# Minibinder design against an ArsR family transcriptional regulator

The target was an ArsR family transcriptional regulator from Desulfobotulus.

Target sequence: MEKLLAITKALSDANRLRVLMALTERPHLCACHLTEMLGVTGATVSRHMGLLRQAGLVDARKCGKWTHYTLCTGNLKTDTILSWMQVHMPENEVIRADREFIRNRVPEKMACEEGVCASF

Starting binder sequence: MEEEVRERMIAAIDEVLDEVDPDASEEDREEVRDGILDLLAALGLEDPDEQFDAALDFVEQLIKLARQ

Here is the predicted structure of the unmutated complex.
Amino acid sequence: MEKLLAITKALSDANRLRVLMALTERPHLCACHLTEMLGVTGATVSRHMGLLRQAGLVDARKCGKWTHYTLCTGNLKTDTILSWMQVHMPENEVIRADREFIRNRVPEKMACEEGVCASF
Amino acid sequence: MEEEVRERMIAAIDEVLDEVDPDASEEDREEVRDGILDLLAALGLEDPDEQFDAALDFVEQLIKLARQ
Repeated sequence: MEKLLAITKALSDANRLRVLMALTERPHLCACHLTEMLGVTGATVSRHMGLLRQAGLVDARKCGKWTHYTLCTGNLKTDTILSWMQVHMPENEVIRADREFIRNRVPEKMACEEGVCASF
Repeated sequence: MEEEVRERMIAAIDEVLDEVDPDASEEDREEVRDGILDLLAALGLEDPDEQFDAALDFVEQLIKLARQ
């Protein structure tokens, strides 16, 4: 039951669902991009990402001044949840706008002091 | 959500919760039910049939994860 509660709680917020969908578009997003995309404070982003990390859905890595986030892919929990989201999450105006924001503002390869050679 | 649709959805969720963890307290069951309803609201689905499909599929996936 505790595992089910953590997953359900992590997914029960529209902004957290938006973040997960954005991470399918780009494998790396920094806290600054998420703050801008969602229109919320950095503290609010930190709280949302903490819940997603607690559920095992995302990882965080500090890259210089900023924290960068990625999906925890390659495990059954994350793959199951992402598949469910992609089937049932409607492609509404918000999701389309988020994807456009990401494509215009976030390079496919995010350089950071520690993450550059690990990913791209 | 329509009250009739909500009641049917809760009943379906409860049936699956009995299968997953029959020993769960009513407090824990209520928390999962409320969380799934909040999740459906966060998705922004408006069609009751789509809401049912998403909720039942979600619970079915949770069963698979719990049975590992």

All structures, and all judgments of whether a mutation strengthened, weakened or preserved binding, were computed rather than measured.

## Candidate 1: A54→Y, F58→T, Q61→K, L65→D

With A54→Y, F58→T, Q61→K and L65→D in helix 3, the binder was predicted to hold the target far more weakly. The candidate could not be placed reliably, so its contacts were unknown. Binder F58 had lain against target I7, T8, L11 and W84, and binder L65 against target L76, K77 and T80. Putting smaller, polar side chains on this largely hydrophobic surface was a likely cause. The starting design remained the current lead.

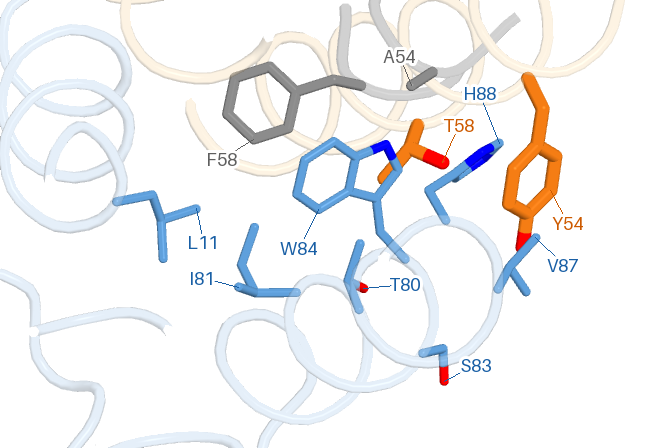
F58→T and A54→Y laid onto the earlier pose near target L11, W84 and H88, with old side chains gray, new ones orange and target residues blue. The close-ups each come from a single predicted structure, whose polar contacts are dashed; some don't hold up in repeat predictions, and the text doesn't count them.

## Candidate 2: Q51→A

Compared with the current lead, the binder carrying Q51→A showed essentially no change in predicted affinity. Neither side chain at this helix 3 position made a lasting contact with the target, and the mutation was not kept.

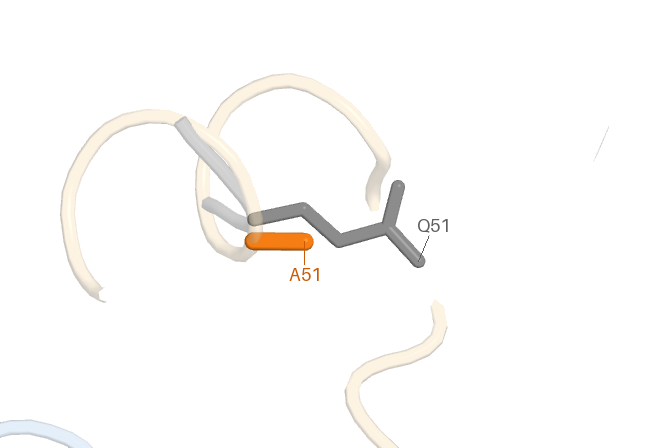
Q51→A, with no target residue near enough to draw.

## Candidate 3: G35→H, D57→S, K64→L

When G35→H, D57→S and K64→L were modeled, the complex was stabilized, and this candidate became the current lead. In helix 2, G35 had only grazed target T8 and S12. Histidine rested against target T8, K9 and S12 and hydrogen-bonded to T8 and the K9 backbone. In helix 3, S57 preserved a hydrogen bond to target H88, while L64 stayed off the target. Filling the space above glycine with a polar ring plausibly helped, although that mutation was not tested alone.

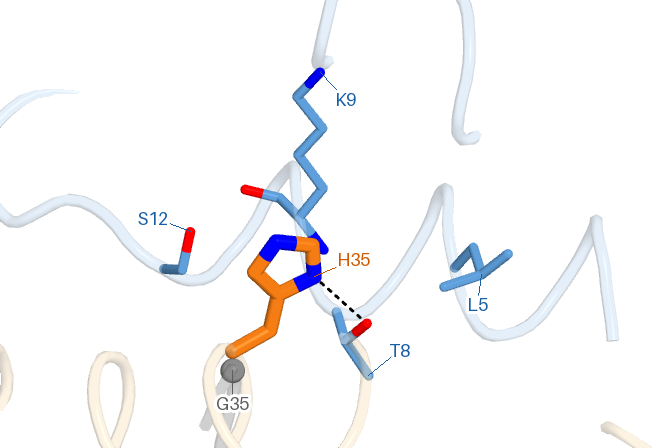
G35→H beside target T8, K9 and S12.

## Candidate 4: D28→S, E31→Q, D53→G

With D28→S, E31→Q and D53→G, the target was expected to be held about equally tightly. In helix 2, S28 still met target M1, though no longer L5, and Q31 still met target L5. Binder position 53 only brushed target H88 either way. These negative charges seemed dispensable, and the current lead stood.

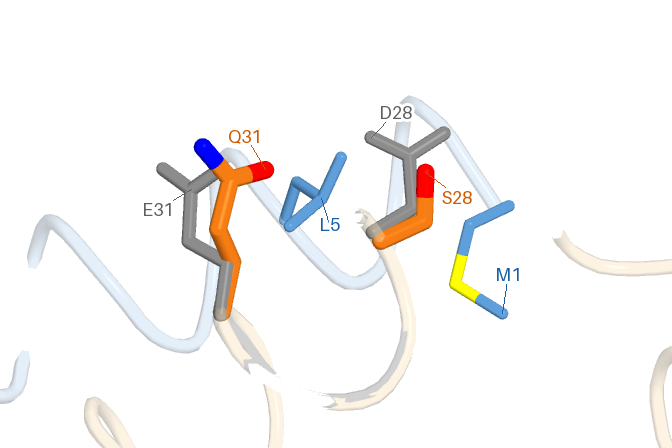
D28→S and E31→Q near target M1 and L5.

## Candidate 5: V32→W, A54→Y, S57→L

Relative to the current lead, the binder carrying V32→W, A54→Y and S57→L lost predicted affinity and was set aside. Binder W32 reached target L4 as well as L5, but the binder shifted, and its D28 and E31 lost their hold on the target's N-terminal end. Binder Y54 traded a backbone hydrogen bond with target W84 for a bond to the H88 backbone, and binder L57 could not keep serine's bond to H88. The added bulk may have forced the shift.

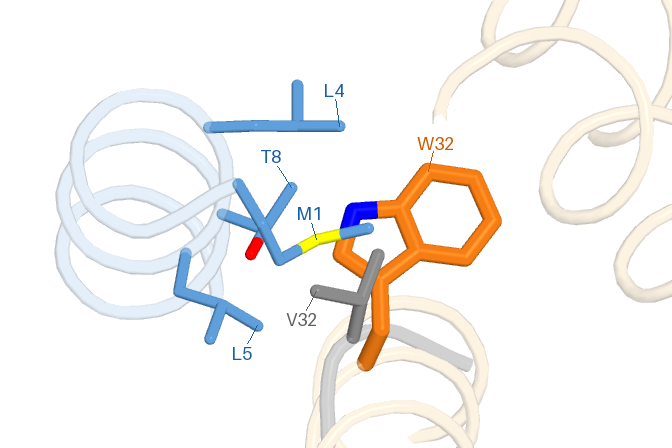
V32→W beside target L4, L5 and T8.

## Candidate 6: L39→Y, A42→S, Q68→S

When L39→Y, A42→S and Q68→S were modeled, the complex was destabilized, so none was kept. In helix 2, Y39 met target L11, L17 and W84 just as leucine had, but its size and hydroxyl may have suited that nonpolar patch poorly. Binder S42 lost target D13, terminal S68 lost target L76, and binder A54 lost its contacts with target W84 and H88.

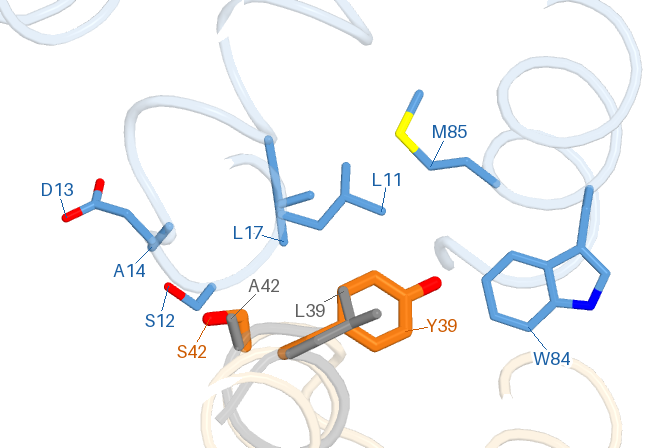
L39→Y and A42→S near target L11, A14, L17 and W84.

## Candidate 7: L43→F

With L43→F in helix 2, the binder was predicted to hold the target more weakly, and leucine was retained. Leucine had touched target W84 and M89, and phenylalanine added target L17, M85 and H88. However, binder D38 lost target S12, and binder Q61 lost target W84. The larger ring perhaps wedged in at the expense of the surrounding fit.

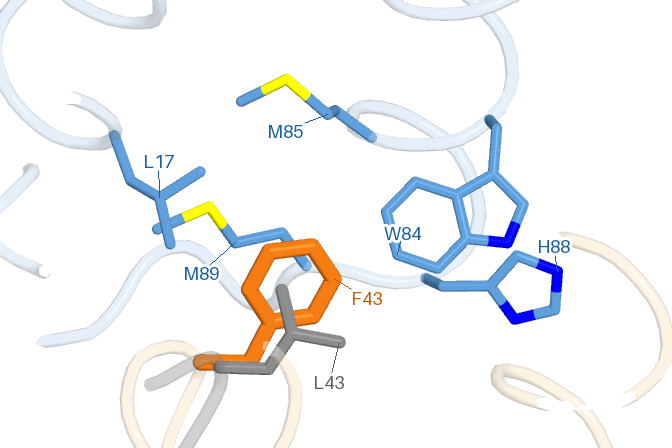
L43→F among target L17, W84, M85, H88 and M89.

## Candidate 8: L65→I

Compared with the current lead, the binder carrying L65→I gained predicted affinity and took its place. This helix 3 residue kept its contacts with target K77, T80 and I81 and also reached target I7. Since the two side chains are equal in size and similarly hydrophobic, isoleucine's branching probably fitted the site better.

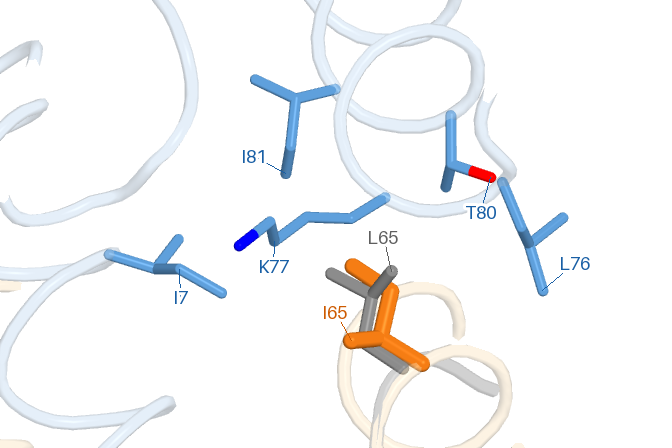
L65→I beside target I7, K77, T80 and I81.

## Candidate 9: L62→Y, I65→E

When L62→Y and I65→E were modeled in helix 3, the complex was greatly destabilized, and both were dropped. Binder Y62 touched target L4, as leucine had. Binder E65 hydrogen-bonded to target T80 but lost target I7 and I81. The new bond apparently did not make up for placing a charge at a hydrophobic site, though the tyrosine may also have contributed.

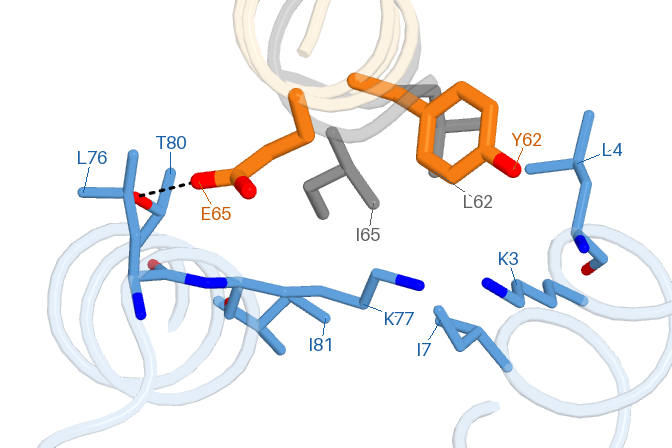
I65→E and L62→Y near target L4, I7, T80 and I81.

## Candidate 10: S57→P, A66→M

With S57→P and A66→M in helix 3, the target was expected to be held more tightly, and both were carried forward. Binder A66 had made no stable contact, whereas the longer methionine reached target K3 and L4. Binder V32 also gained target L4. Proline stayed against target H88 but gave up the hydrogen bond, a loss that the extra nonpolar contact around L4 may have outweighed.

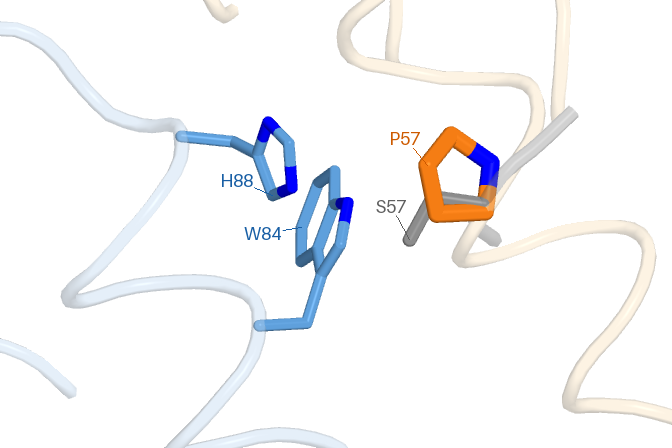
S57→P beside target W84 and H88.

## Candidate 11: A42→F, L45→I, Q61→S, Q68→N

The binder carrying A42→F, L45→I, Q61→S and Q68→N showed higher predicted affinity than the current lead and replaced it. In helix 2, A42 had touched only target D13 and A14. Phenylalanine spread across target A14, L17, M89, N92 and I95, and its backbone hydrogen-bonded to N92. Binder loop residue I45 left target P90, binder S61 drew back from target T80, and binder N68 kept target L76. This made F42 the likeliest contributor, though it was not isolated.

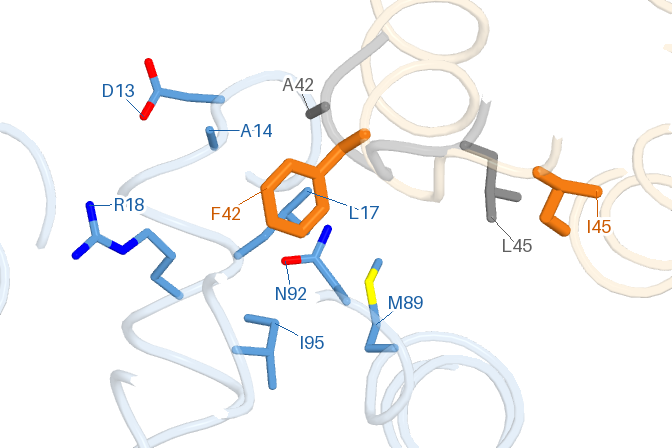
A42→F and L45→I near target A14, L17, M89, N92 and I95.

## Candidate 12: F42→N, A54→E, A55→Y

When F42→N, A54→E and A55→Y were modeled, the complex was strongly destabilized, and the current lead stood. Binder N42 hydrogen-bonded to the backbone of target S12 but no longer reached target M89, N92 or I95. In helix 3, E54 exchanged the backbone bond with target W84 for a bond to H88, and Y55 pressed against both. Binder H35 also lost its bond to target T8. Reduced hydrophobic cover and crowding near W84 were both plausible causes.

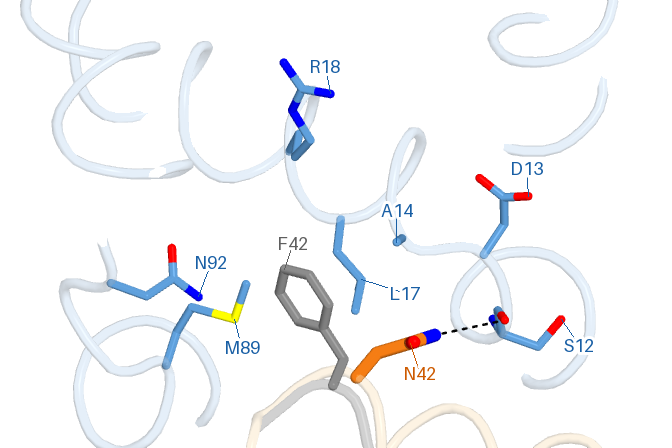
F42→N near target S12, A14, L17 and M89.

## Candidate 13: L39→M, L43→Y, S61→Q, L64→A

With L39→M, L43→Y, S61→Q and L64→A, the binder was predicted to hold the target far more weakly, so none was adopted. In helix 2, M39 kept leucine's partners, while Y43 stayed on target W84 and M89 but lost H88. In helix 3, Q61 regained target T80, A64 gave up the contact that L64 had by then formed with target L76, and F58 lost target L11. As in candidate 7, a ring at position 43 may have fitted poorly.

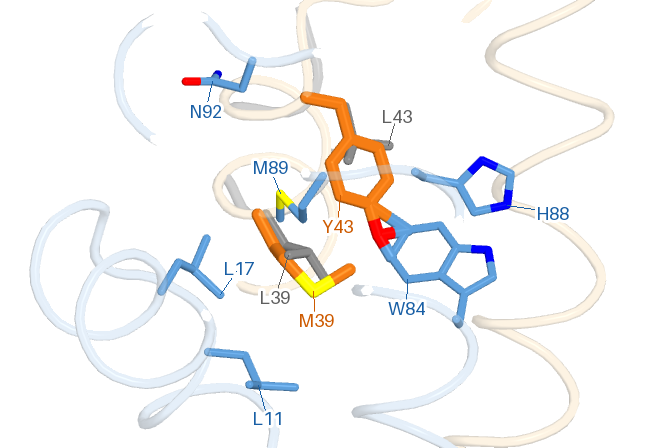
L39→M and L43→Y near target L11, L17, W84 and M89.

## Candidate 14: E31→D, Q51→N

Against the current lead, the binder carrying E31→D and Q51→N showed a loss of predicted affinity and was not kept. The shorter D31 in helix 2 scarcely reached target L5, and binder L39 lost target L11. Binder position 51 remained off the interface. Since glutamine had been tolerated at position 31 in candidate 4, length there seemed to matter more than charge.

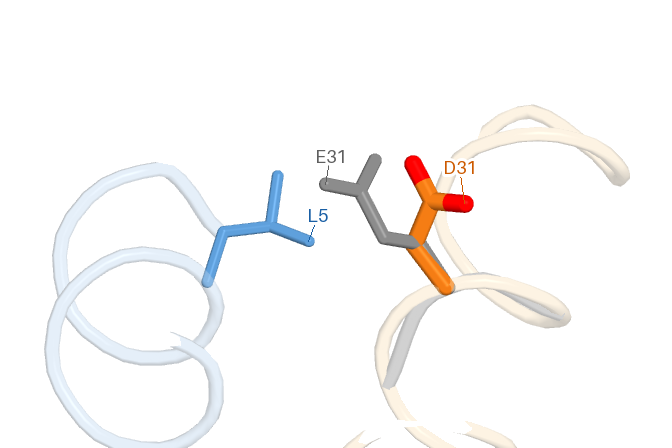
E31→D beside target L5.

## Candidate 15: L17→Y, I65→V

When binder mutations L17→Y and I65→V were modeled, the complex was greatly destabilized, and both were discarded. In helix 1, Y17 met target L4 instead of M1, and binder A24 and D28 also lost M1. In helix 3, the smaller V65 touched target L76 and K77 but lost T80 and I81. Either disruption could have weakened the fit.

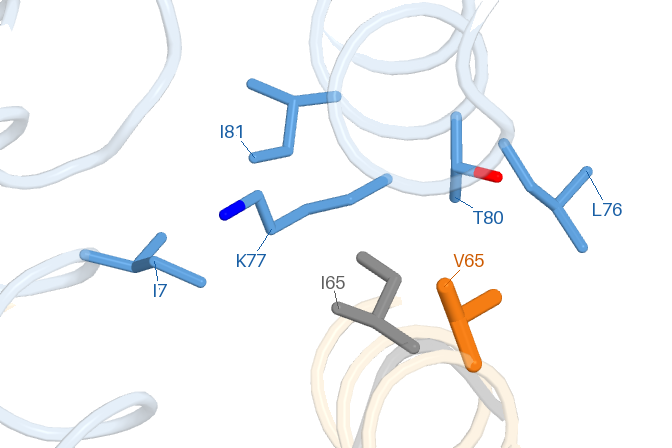
I65→V near target L76, K77, T80 and I81.

## Candidate 16: L17→I, V20→I, D38→T, L40→M

With binder mutations L17→I, V20→I, D38→T and L40→M, the target was expected to be held more tightly, making this the current lead. In helix 1, I17 and I20 only skimmed target M1 and L4, respectively. In helix 2, T38 kept target S12, M40 left target W84, and L39 lost target L11. These contacts did not explain the gain.

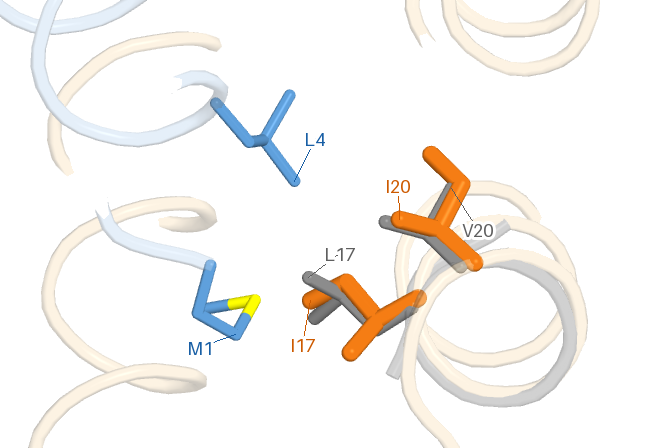
Binder L17→I and V20→I near target M1 and L4.

## The final design and what this target wants

Candidate 16 was the best overall, with a confidently modeled interface and far stronger predicted binding than the starting design.

Final sequence: MEEEVRERMIAAIDEVIDEIDPDASEEDREEVRDHILTLMAFLGIEDPDEQFDAALPFVESLILIMRN

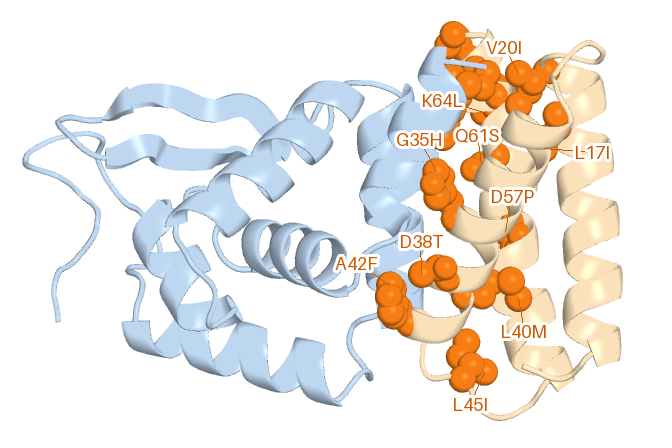
The final complex, with the target pale blue, the binder pale orange and side chains that differ from the start as orange spheres.

The predictions favored a hydrophobic face on binder helices 2 and 3. Binder L39, L43 and F58 surrounded target W84, binder V32, L62 and M66 covered target L4, and binder I65 fitted against target K77, T80 and I81. They also favored designs with an aromatic residue at position 42 over target A14 and L17, and histidine at 35 hydrogen-bonding to target T8 and K9. Position 31 appeared to need enough length to reach target L5, while a small alanine at 54 allowed a backbone hydrogen bond to target W84.

The predictions disfavored aromatic rings at binder position 43. Designs with acidic or smaller residues at 65, small polar residues at 42 or 58, or added bulk at 32, 39 or 54 also fared worse, although these changes were only tested alongside other mutations.